Mutating a nanobody against a Microvirga DUF465 protein

The target is a DUF465 domain-containing protein from Microvirga.

Target sequence: MDDTEFHNDKPPGDLKSAQMYSPNTKPLLQSLLSTLADIDFEYEQAKDKISKSSPDLNLKIRVLEKLKAQHQERRTPYIQQLAILQERMISPR

Starting nanobody, numbered sequentially rather than by an antibody scheme: EVQLVESGGRLVRTGGSLRLSCAASGRTSGIGLMGWFRQAPGKEREVVAAITVANGSTWHADFVKGRFTISRDNAKNTVYLQMNSLKPEDTAVYYCAALVSESGSDNYDLYWGQGTQVTVSS

Co-folded model of the target and the binder:
């Protein structure tokens, strides 16, 4: 159970024929998308928690606005990398 | 704003086939990449397949290669996931996602659908 088991079927470790033009494109795409999914899920959970726990409407609005800004900032580097990766998928040299 | 609506998820038997659809609406002109994710109970979310809008280049995860195929209808802003040879481990909520460029800027955003349930019975 410790070595080479469940999702250990990684494809990219030995892709000799694709080393220069699409090195690790599959694992990078999967990693970026998984990270963004986690970030967005955490944001939805945090939004829900704030909506249910604060009785003060004005405070709630300000906290949610700050949460939204922090969420967008957290996503930005991964979104930018994903945009670059999609360009490589269009021109896979 | 872009809205994504998945459809087609249902109960199917092991070995069966199913086709999922994801229709995009709103400001769809900036969509550059669309894809499918899935999440089974108690497991991490994982990307299943992706397709570029500009030239239809595709990527599929190894665990579905040969069984699932992503495709796109350019005229309808709709992506599909054809799922064949389904197994119980394919049981999950399937999510559509789209990477969208805002107004031709460096500003991109990732939008998600609400998901469609696929259940594969043994």
């Amino acid at each position: 159970m410790d070595d080479t088991e469940f999702h250990n079927d990684k494809p990219p470790g030995d892709l000799k024929s694709a080393q220069m033009y699409s090195p690790n494109t599959k694992p990078l795409l999967q990693s970026l998308l998984s990270t963004l999914a986690d970030i967005d899920f955490e944001y939805e959970q945090a939004k829900d928690k704030i909506s249910k726990s604060s009785p003060d409407l004005n405070l709630k609005i300000r906290v949610l606005e700050k949460l939204k800004a922090q969420h967008q900032e957290r996503r930005t580097p991964y979104i930018q990398q994903l945009a670059i990766l999609q360009e490589r998928m269009i021109s896979p040299r | 704003e872009v809205q994504l609506v998945e459809s087609g998820g249902r109960l199917v038997r092991t070995g069966g086939s199913l086709r999922l659809s994801c229709a995009a609406s709103g400001r769809t002109s900036g969509i550059g990449l669309m894809g499918w994710f899935r999440q089974a109970p108690g497991k991490e979310r994982e990307v299943v397949a992706a397709i570029t809008v500009a030239n239809g280049s595709t990527w599929h995860a190894d665990f579905v290669k040969g069984r699932f195929t992503i495709s796109r209808d350019n005229a309808k802003n709709t992506v599909y996931l054809q799922m064949n040879s389904l197994k119980p481990e394919d049981t999950a909520v399937y999510y559509c996602a789209a990477l969208v460029s805002e107004s031709g800027s460096d500003n991109y955003d990732l939008y998600w659908g609400q998901g469609t349930q696929v259940t594969v019975s043994s």

All structures here are models, and the effects on binding are estimates that have not been tested experimentally.

The first design makes two mutations in the starting nanobody, our initial parent: Trp59→Gln in the framework and Leu99→Phe in CDR3. Trp59 rests against the target's Lys26 and Leu29, and Leu99 against its Ile79, Leu82, Ala83 and Gln86. The pair is predicted to be neutral, so the parent stays. Both new side chains keep the same partners while nearby contacts shift, suggesting some tolerance at these sites, although opposing effects could cancel.

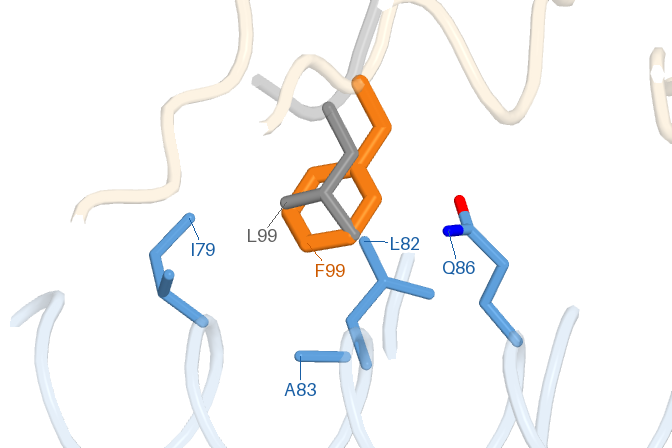
Leu99→Phe beside target Ile79, Leu82, Ala83 and Gln86, with the old side chain in gray, the new one in orange and target residues in blue. Each close-up shows one of several predicted models, with close polar atoms joined by dashes; the text follows the consensus of the predictions, so the two can differ.

Next come Leu33→Thr in CDR1 and Leu110→Phe in CDR3. The nanobody's Leu33 touches target Leu82, Gln86 and Met89, with a backbone hydrogen bond to Gln86. Leu110 touches target Leu36 and has a backbone hydrogen bond to Arg75. These mutations are expected to reduce affinity. The complex cannot be modeled reliably, so the cause is uncertain, though a small, polar threonine would plausibly cover less hydrophobic surface.

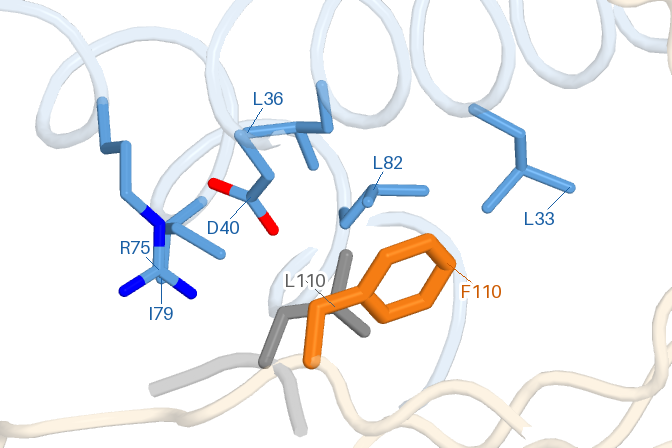
Leu110→Phe among target Leu33, Leu36, Asp40, Arg75, Ile79 and Leu82.

Asn55→Phe replaces a CDR2 residue that lies against target Ile90 and hydrogen bonds to its backbone. The change is predicted to be deleterious, and no dependable binding geometry emerges. A phenylalanine side chain cannot make that hydrogen bond, and its bulk may also be hard to accommodate.

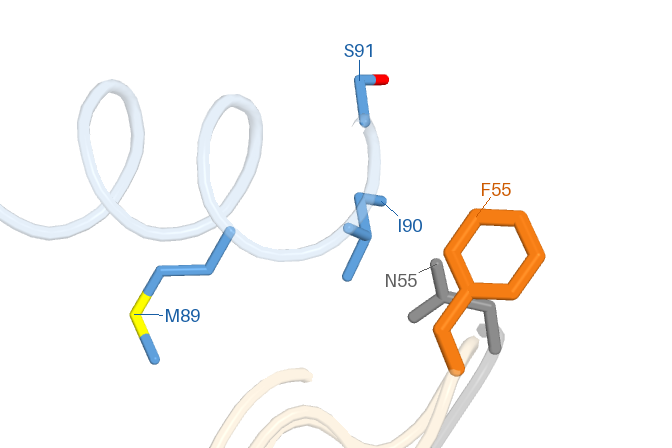
Asn55→Phe near target Met89, Ile90 and Ser91.

Also in CDR2, Thr52→Leu alters a residue that contacts target Met89 and Ile90. This mutation is expected to enhance affinity, and the design becomes the parent. Leu52 meets target Gln86 and Met89, and the nanobody's Gln39 now reaches target Phe41. In exchange, nanobody Leu33 loses some packing and Asn55 loses its hydrogen bond in this model. Leucine probably suits the greasy surface around Met89 better than the shorter, hydroxyl-bearing threonine.

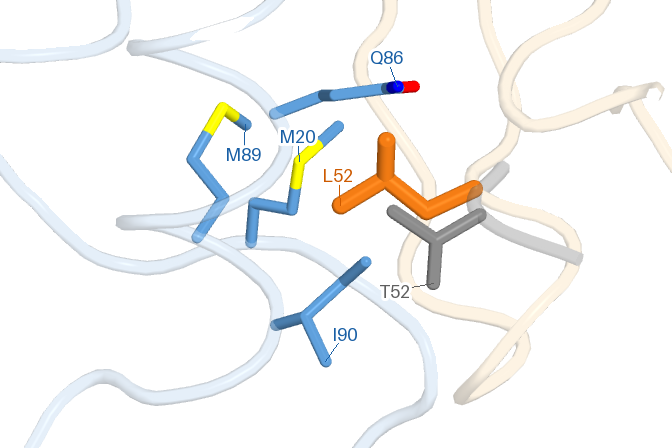
Thr52→Leu with target Met20, Gln86, Met89 and Ile90.

On that background, the next design adds Ala54→Pro in CDR2 and Asn107→Leu in CDR3. Ala54 touches target Ile90, while Asn107 has no consistent partner on the target. The combination is predicted to be beneficial, and both mutations join Leu52 in the parent. Pro54 still touches Ile90 and Leu107 makes no lasting contact, so the interface offers no clear explanation. An effect on the shape or stiffness of either loop is possible.

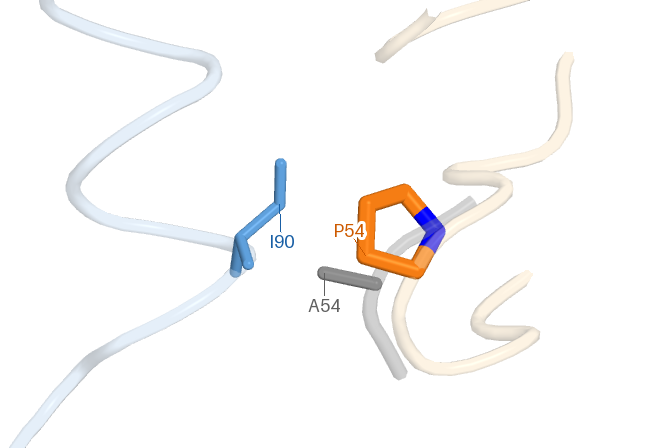
Ala54→Pro next to target Ile90.

Ser57→Ala in CDR2 is then paired with Leu110→Tyr. In the current parent, Ser57 has no persistent target contact, and Leu110 still meets target Leu36 and Arg75. A large reduction in affinity is expected. With no trustworthy model of the complex, this design alone cannot tell us which mutation is responsible.

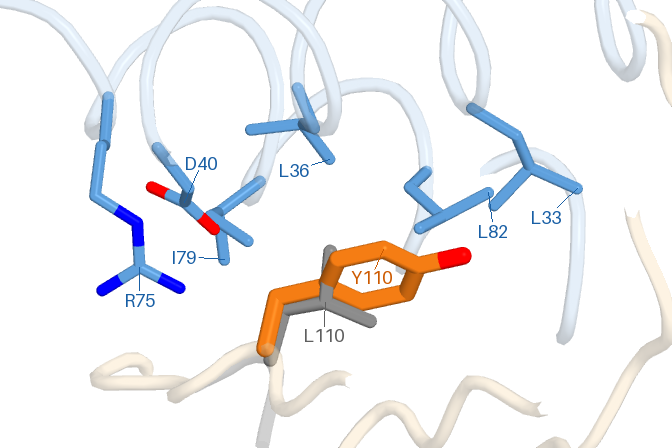
Leu110→Tyr surrounded by target Leu33, Leu36, Asp40, Arg75, Ile79 and Leu82.

Another design combines Gly32→Asn in CDR1 with Pro54→Met. Gly32 only grazes target Gln86, and Pro54 sits on target Ile90. Together they are predicted to be deleterious. Asn32 now presses against Gln86, Met54 keeps Ile90, and nanobody Asp62 gains a salt bridge to target Lys26. However, Gln86 loses its backbone hydrogen bond with nanobody Leu33 and its contact with Leu99. Adding a side chain at position 32 may disturb interactions worth more than the one it creates.

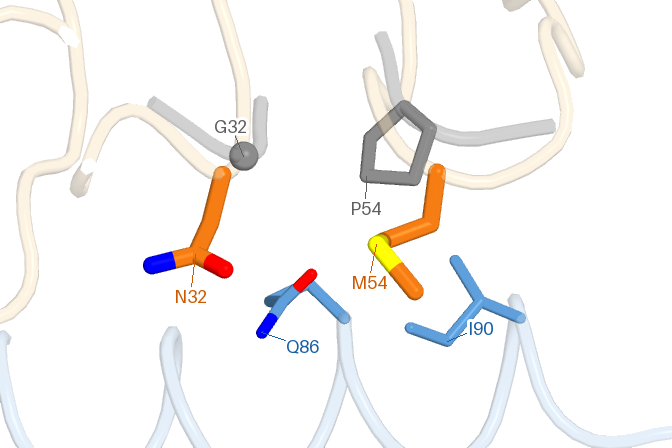
Pro54→Met and Gly32→Asn with target Gln86 and Ile90.

Leu110→Tyr is now tried alone, replacing the leucine that lies against target Leu36 and shares a backbone hydrogen bond with Arg75. It is predicted to be strongly deleterious. Tyr110 keeps the hydrogen bond but trades Leu36 for the target's Leu33 and Leu82, while nanobody Leu99 loses target Ile79. In this parent, the ring seems to settle in a way that upsets the existing packing. That could be enough to account for the earlier result with Ser57→Ala.

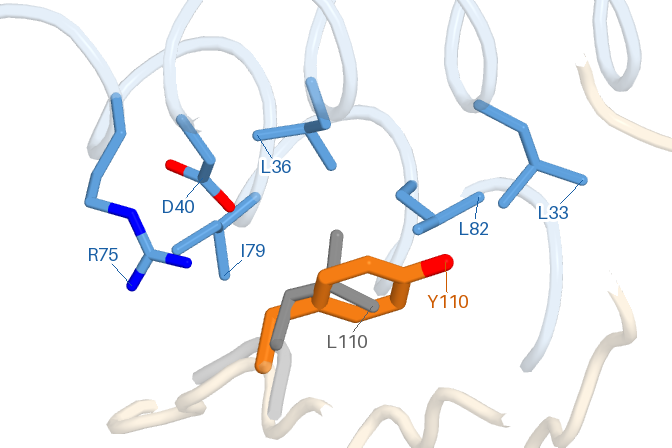
Leu110→Tyr with target residues including Leu33, Leu36, Arg75 and Leu82.

Gly32→Asn returns alongside Leu99→Asn. Gly32 brushes target Gln86, while Leu99 covers the helical face formed by target Ile79, Leu82, Ala83 and Gln86. This design is expected to reduce affinity sharply, and its placement on the target is uncertain. Burying a polar amide against a mostly nonpolar patch is a likely cost, though Asn32 may contribute too.

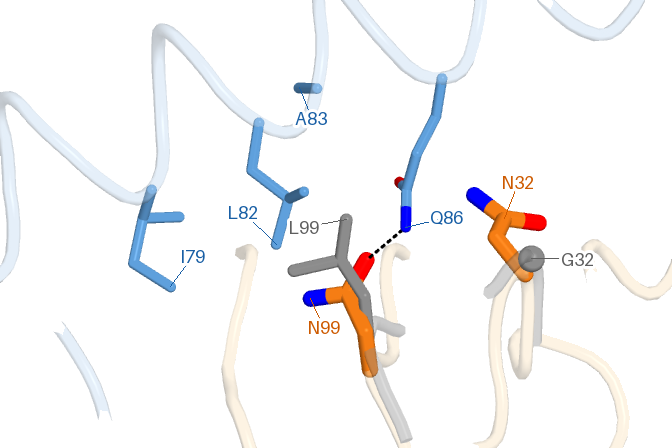
Leu99→Asn and Gly32→Asn beside target Ile79, Leu82, Ala83 and Gln86.

Back in CDR2, Leu52→Thr is combined with Asn55→Val. In the parent's model, Leu52 contacts target Met89 and Ile90, and Asn55 hydrogen bonds to the backbone of both. The predicted effect is strongly deleterious. No convincing complex is available to inspect, but the design undoes a favorable mutation and removes a hydrogen-bonding amide, and both probably matter.

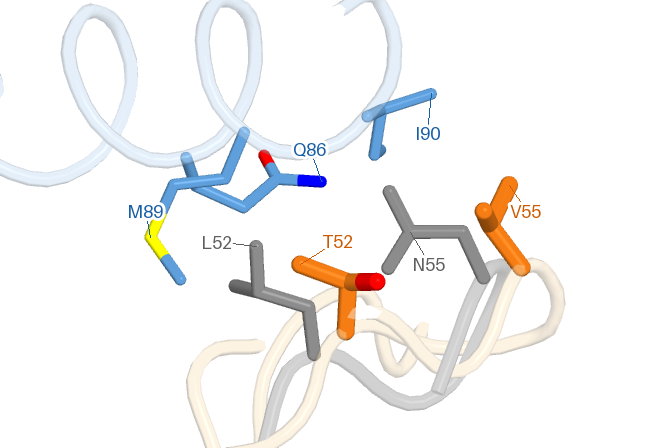
Leu52→Thr and Asn55→Val near target Gln86, Met89 and Ile90.

The following design carries Pro54→Ile and, in CDR3, Tyr108→Trp. Pro54 touches target Ile90, while Tyr108 rests on target Ala83 and hydrogen bonds to Glu87. Affinity is expected to fall substantially. Ile54 retains Ile90, and Trp108 contacts Ala83 and Gln86 but makes no bond to Glu87. Losing the tyrosine hydroxyl's pairing with that carboxylate is a plausible cause, although the two mutations are not tested separately.

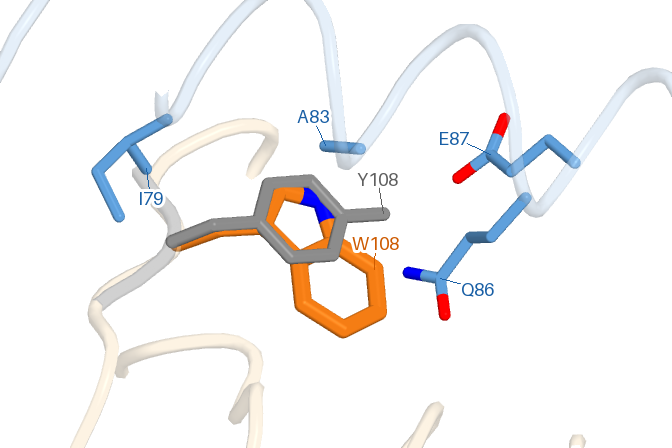
Tyr108→Trp with target Ile79, Ala83, Gln86 and Glu87.

Leu52→Phe puts an aromatic ring where leucine meets target Met89 and Ile90. This is expected to reduce affinity. Phe52 touches target Leu29, Gln86 and Met89 but no longer Ile90. The site apparently cares about shape as well as hydrophobicity, and a broad, flat ring may fit less well than leucine.

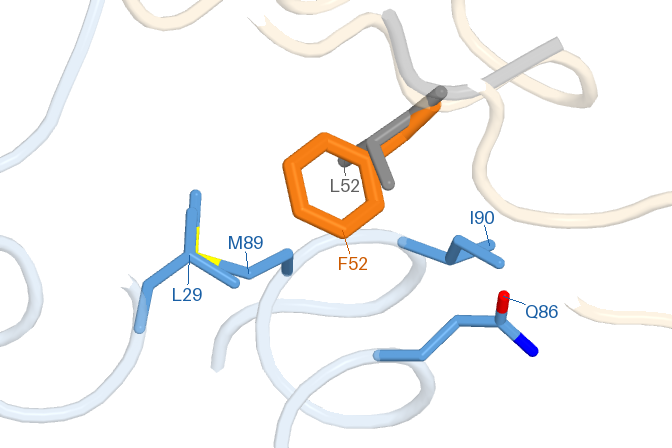
Leu52→Phe among target Leu29, Gln86, Met89 and Ile90.

The same Leu52→Phe mutation is next joined by Leu110→Ile, changing the residues that contact target Met89 and Ile90 at one site and target Leu36 and Arg75 at the other. The pair is predicted to be highly deleterious, and the binding geometry is unresolved. Since the drop exceeds that for Phe52 alone, Ile110 probably adds a penalty, perhaps because it branches close to the backbone.

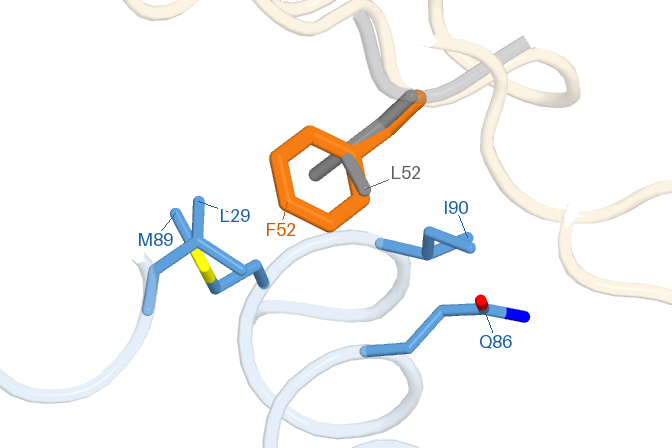
Leu52→Phe beside target Leu29, Gln86, Met89 and Ile90.

Leu52→Ile and Pro54→Ala both alter residues that touch target Ile90, with Leu52 also touching Met89. Affinity is expected to be essentially unchanged, and the parent is kept. Ile52 contacts target Gln86, Met89 and Ile90, and Ala54 stays on Ile90. This suggests that a similarly sized aliphatic residue can serve at position 52, and that proline is not essential at 54.

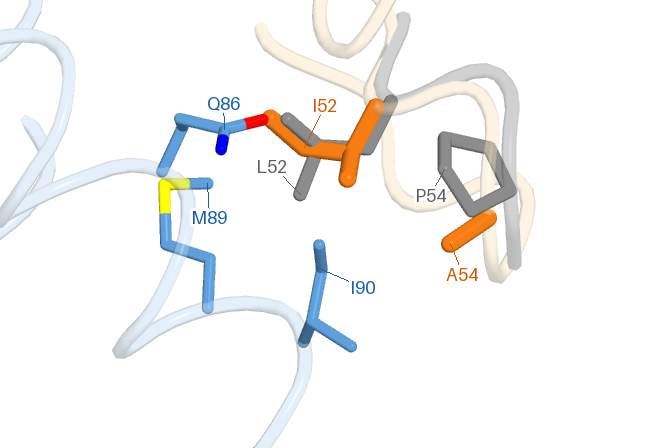
Leu52→Ile and Pro54→Ala with target Gln86, Met89 and Ile90.

Gly32→His is tested together with Leu110→Glu. Gly32 makes only glancing contact with target Gln86, while Leu110 lies on target Leu36 and has its backbone bond to Arg75. The mutations are predicted to be severely deleterious, with no reliable bound arrangement. Glutamate would bring a charge into hydrophobic surroundings near target Asp40, and histidine might crowd Gln86. Either could be costly.

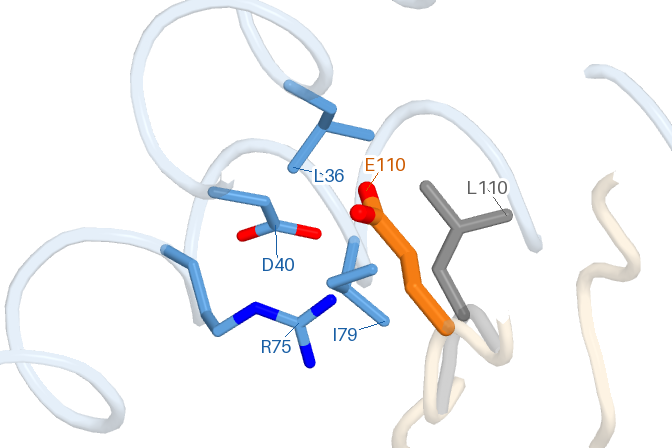
Leu110→Glu, overlaid on the parent's pose, with target Leu36, Asp40, Arg75 and Ile79.

Within CDR3, Ser101→Lys is paired with Leu110→Tyr. Ser101 has no stable target contact, and Leu110 engages target Leu36 and Arg75 as before. This combination is expected to enhance affinity, and it becomes the parent. Tyr110 now keeps both Leu36 and the backbone bond to Arg75 while reaching target Ile79 and Leu82. Nanobody Leu33 regains target Leu82, although Pro54 loses target Ile90 and Leu99 loses target Ile79. Because Tyr110 alone is predicted to be strongly deleterious, Lys101 makes the difference, yet it has no regular target contact itself. It may reshape CDR3 so that the ring seats better, but the contacts do not show how, and Lys101 is never tested alone.

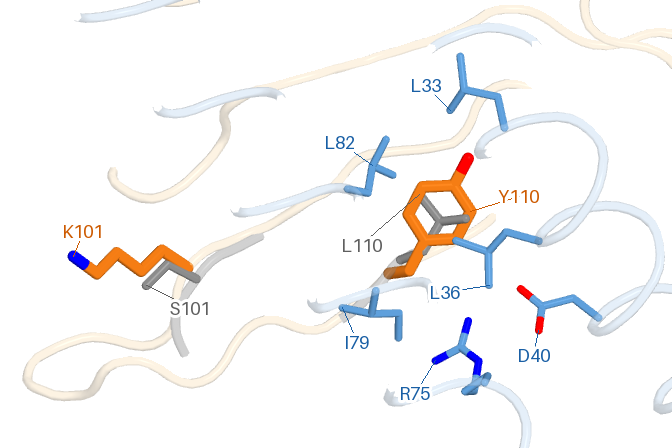
Leu110→Tyr and Ser101→Lys with target residues including Leu36, Arg75, Ile79 and Leu82.

That design is the best overall. It carries Thr52→Leu, Ala54→Pro, Ser101→Lys, Asn107→Leu and Leu110→Tyr, has a confidently modeled interface, and is expected to enhance affinity greatly over the starting nanobody.

Final sequence: EVQLVESGGRLVRTGGSLRLSCAASGRTSGIGLMGWFRQAPGKEREVVAAILVPNGSTWHADFVKGRFTISRDNAKNTVYLQMNSLKPEDTAVYYCAALVKESGSDLYDYYWGQGTQVTVSS

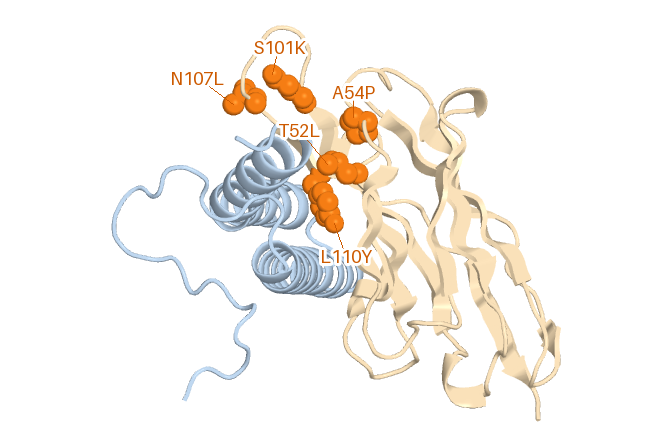
The whole final complex, with the target in pale blue, the nanobody in pale orange and side chains that differ from the start as orange spheres.

For this target, the predictions favor a binder that covers hydrophobic helical surfaces and supplies polar partners around them. In the framework, Phe37, Val47 and Trp112 cover the target's Leu33 and Ala37, Trp59 lies over target Leu29, and Trp112 hydrogen bonds to target Asp40. In the loops, nanobody Leu33 and Leu99 cover the region around target Leu82, Asn55 bonds to the target backbone at Met89, Tyr108 bonds to target Glu87, and Asp109 forms a salt bridge with target Arg75. Several of these roles rest on the models alone, since the residues are never mutated.

The favored side chains are a medium aliphatic one at nanobody position 52, hydrophobic ones at 33 and 99, asparagine at 55 and tyrosine at 108. Position 110 does best with leucine, or with tyrosine when Lys101 accompanies it. The predictions argue against phenylalanine at 52 or 55 and against Tyr110 on its own. With less certainty, because the evidence comes from paired mutations, they also discourage replacing Gly32, putting methionine or isoleucine at 54, and placing small polar or charged residues at 33, 99 or 110.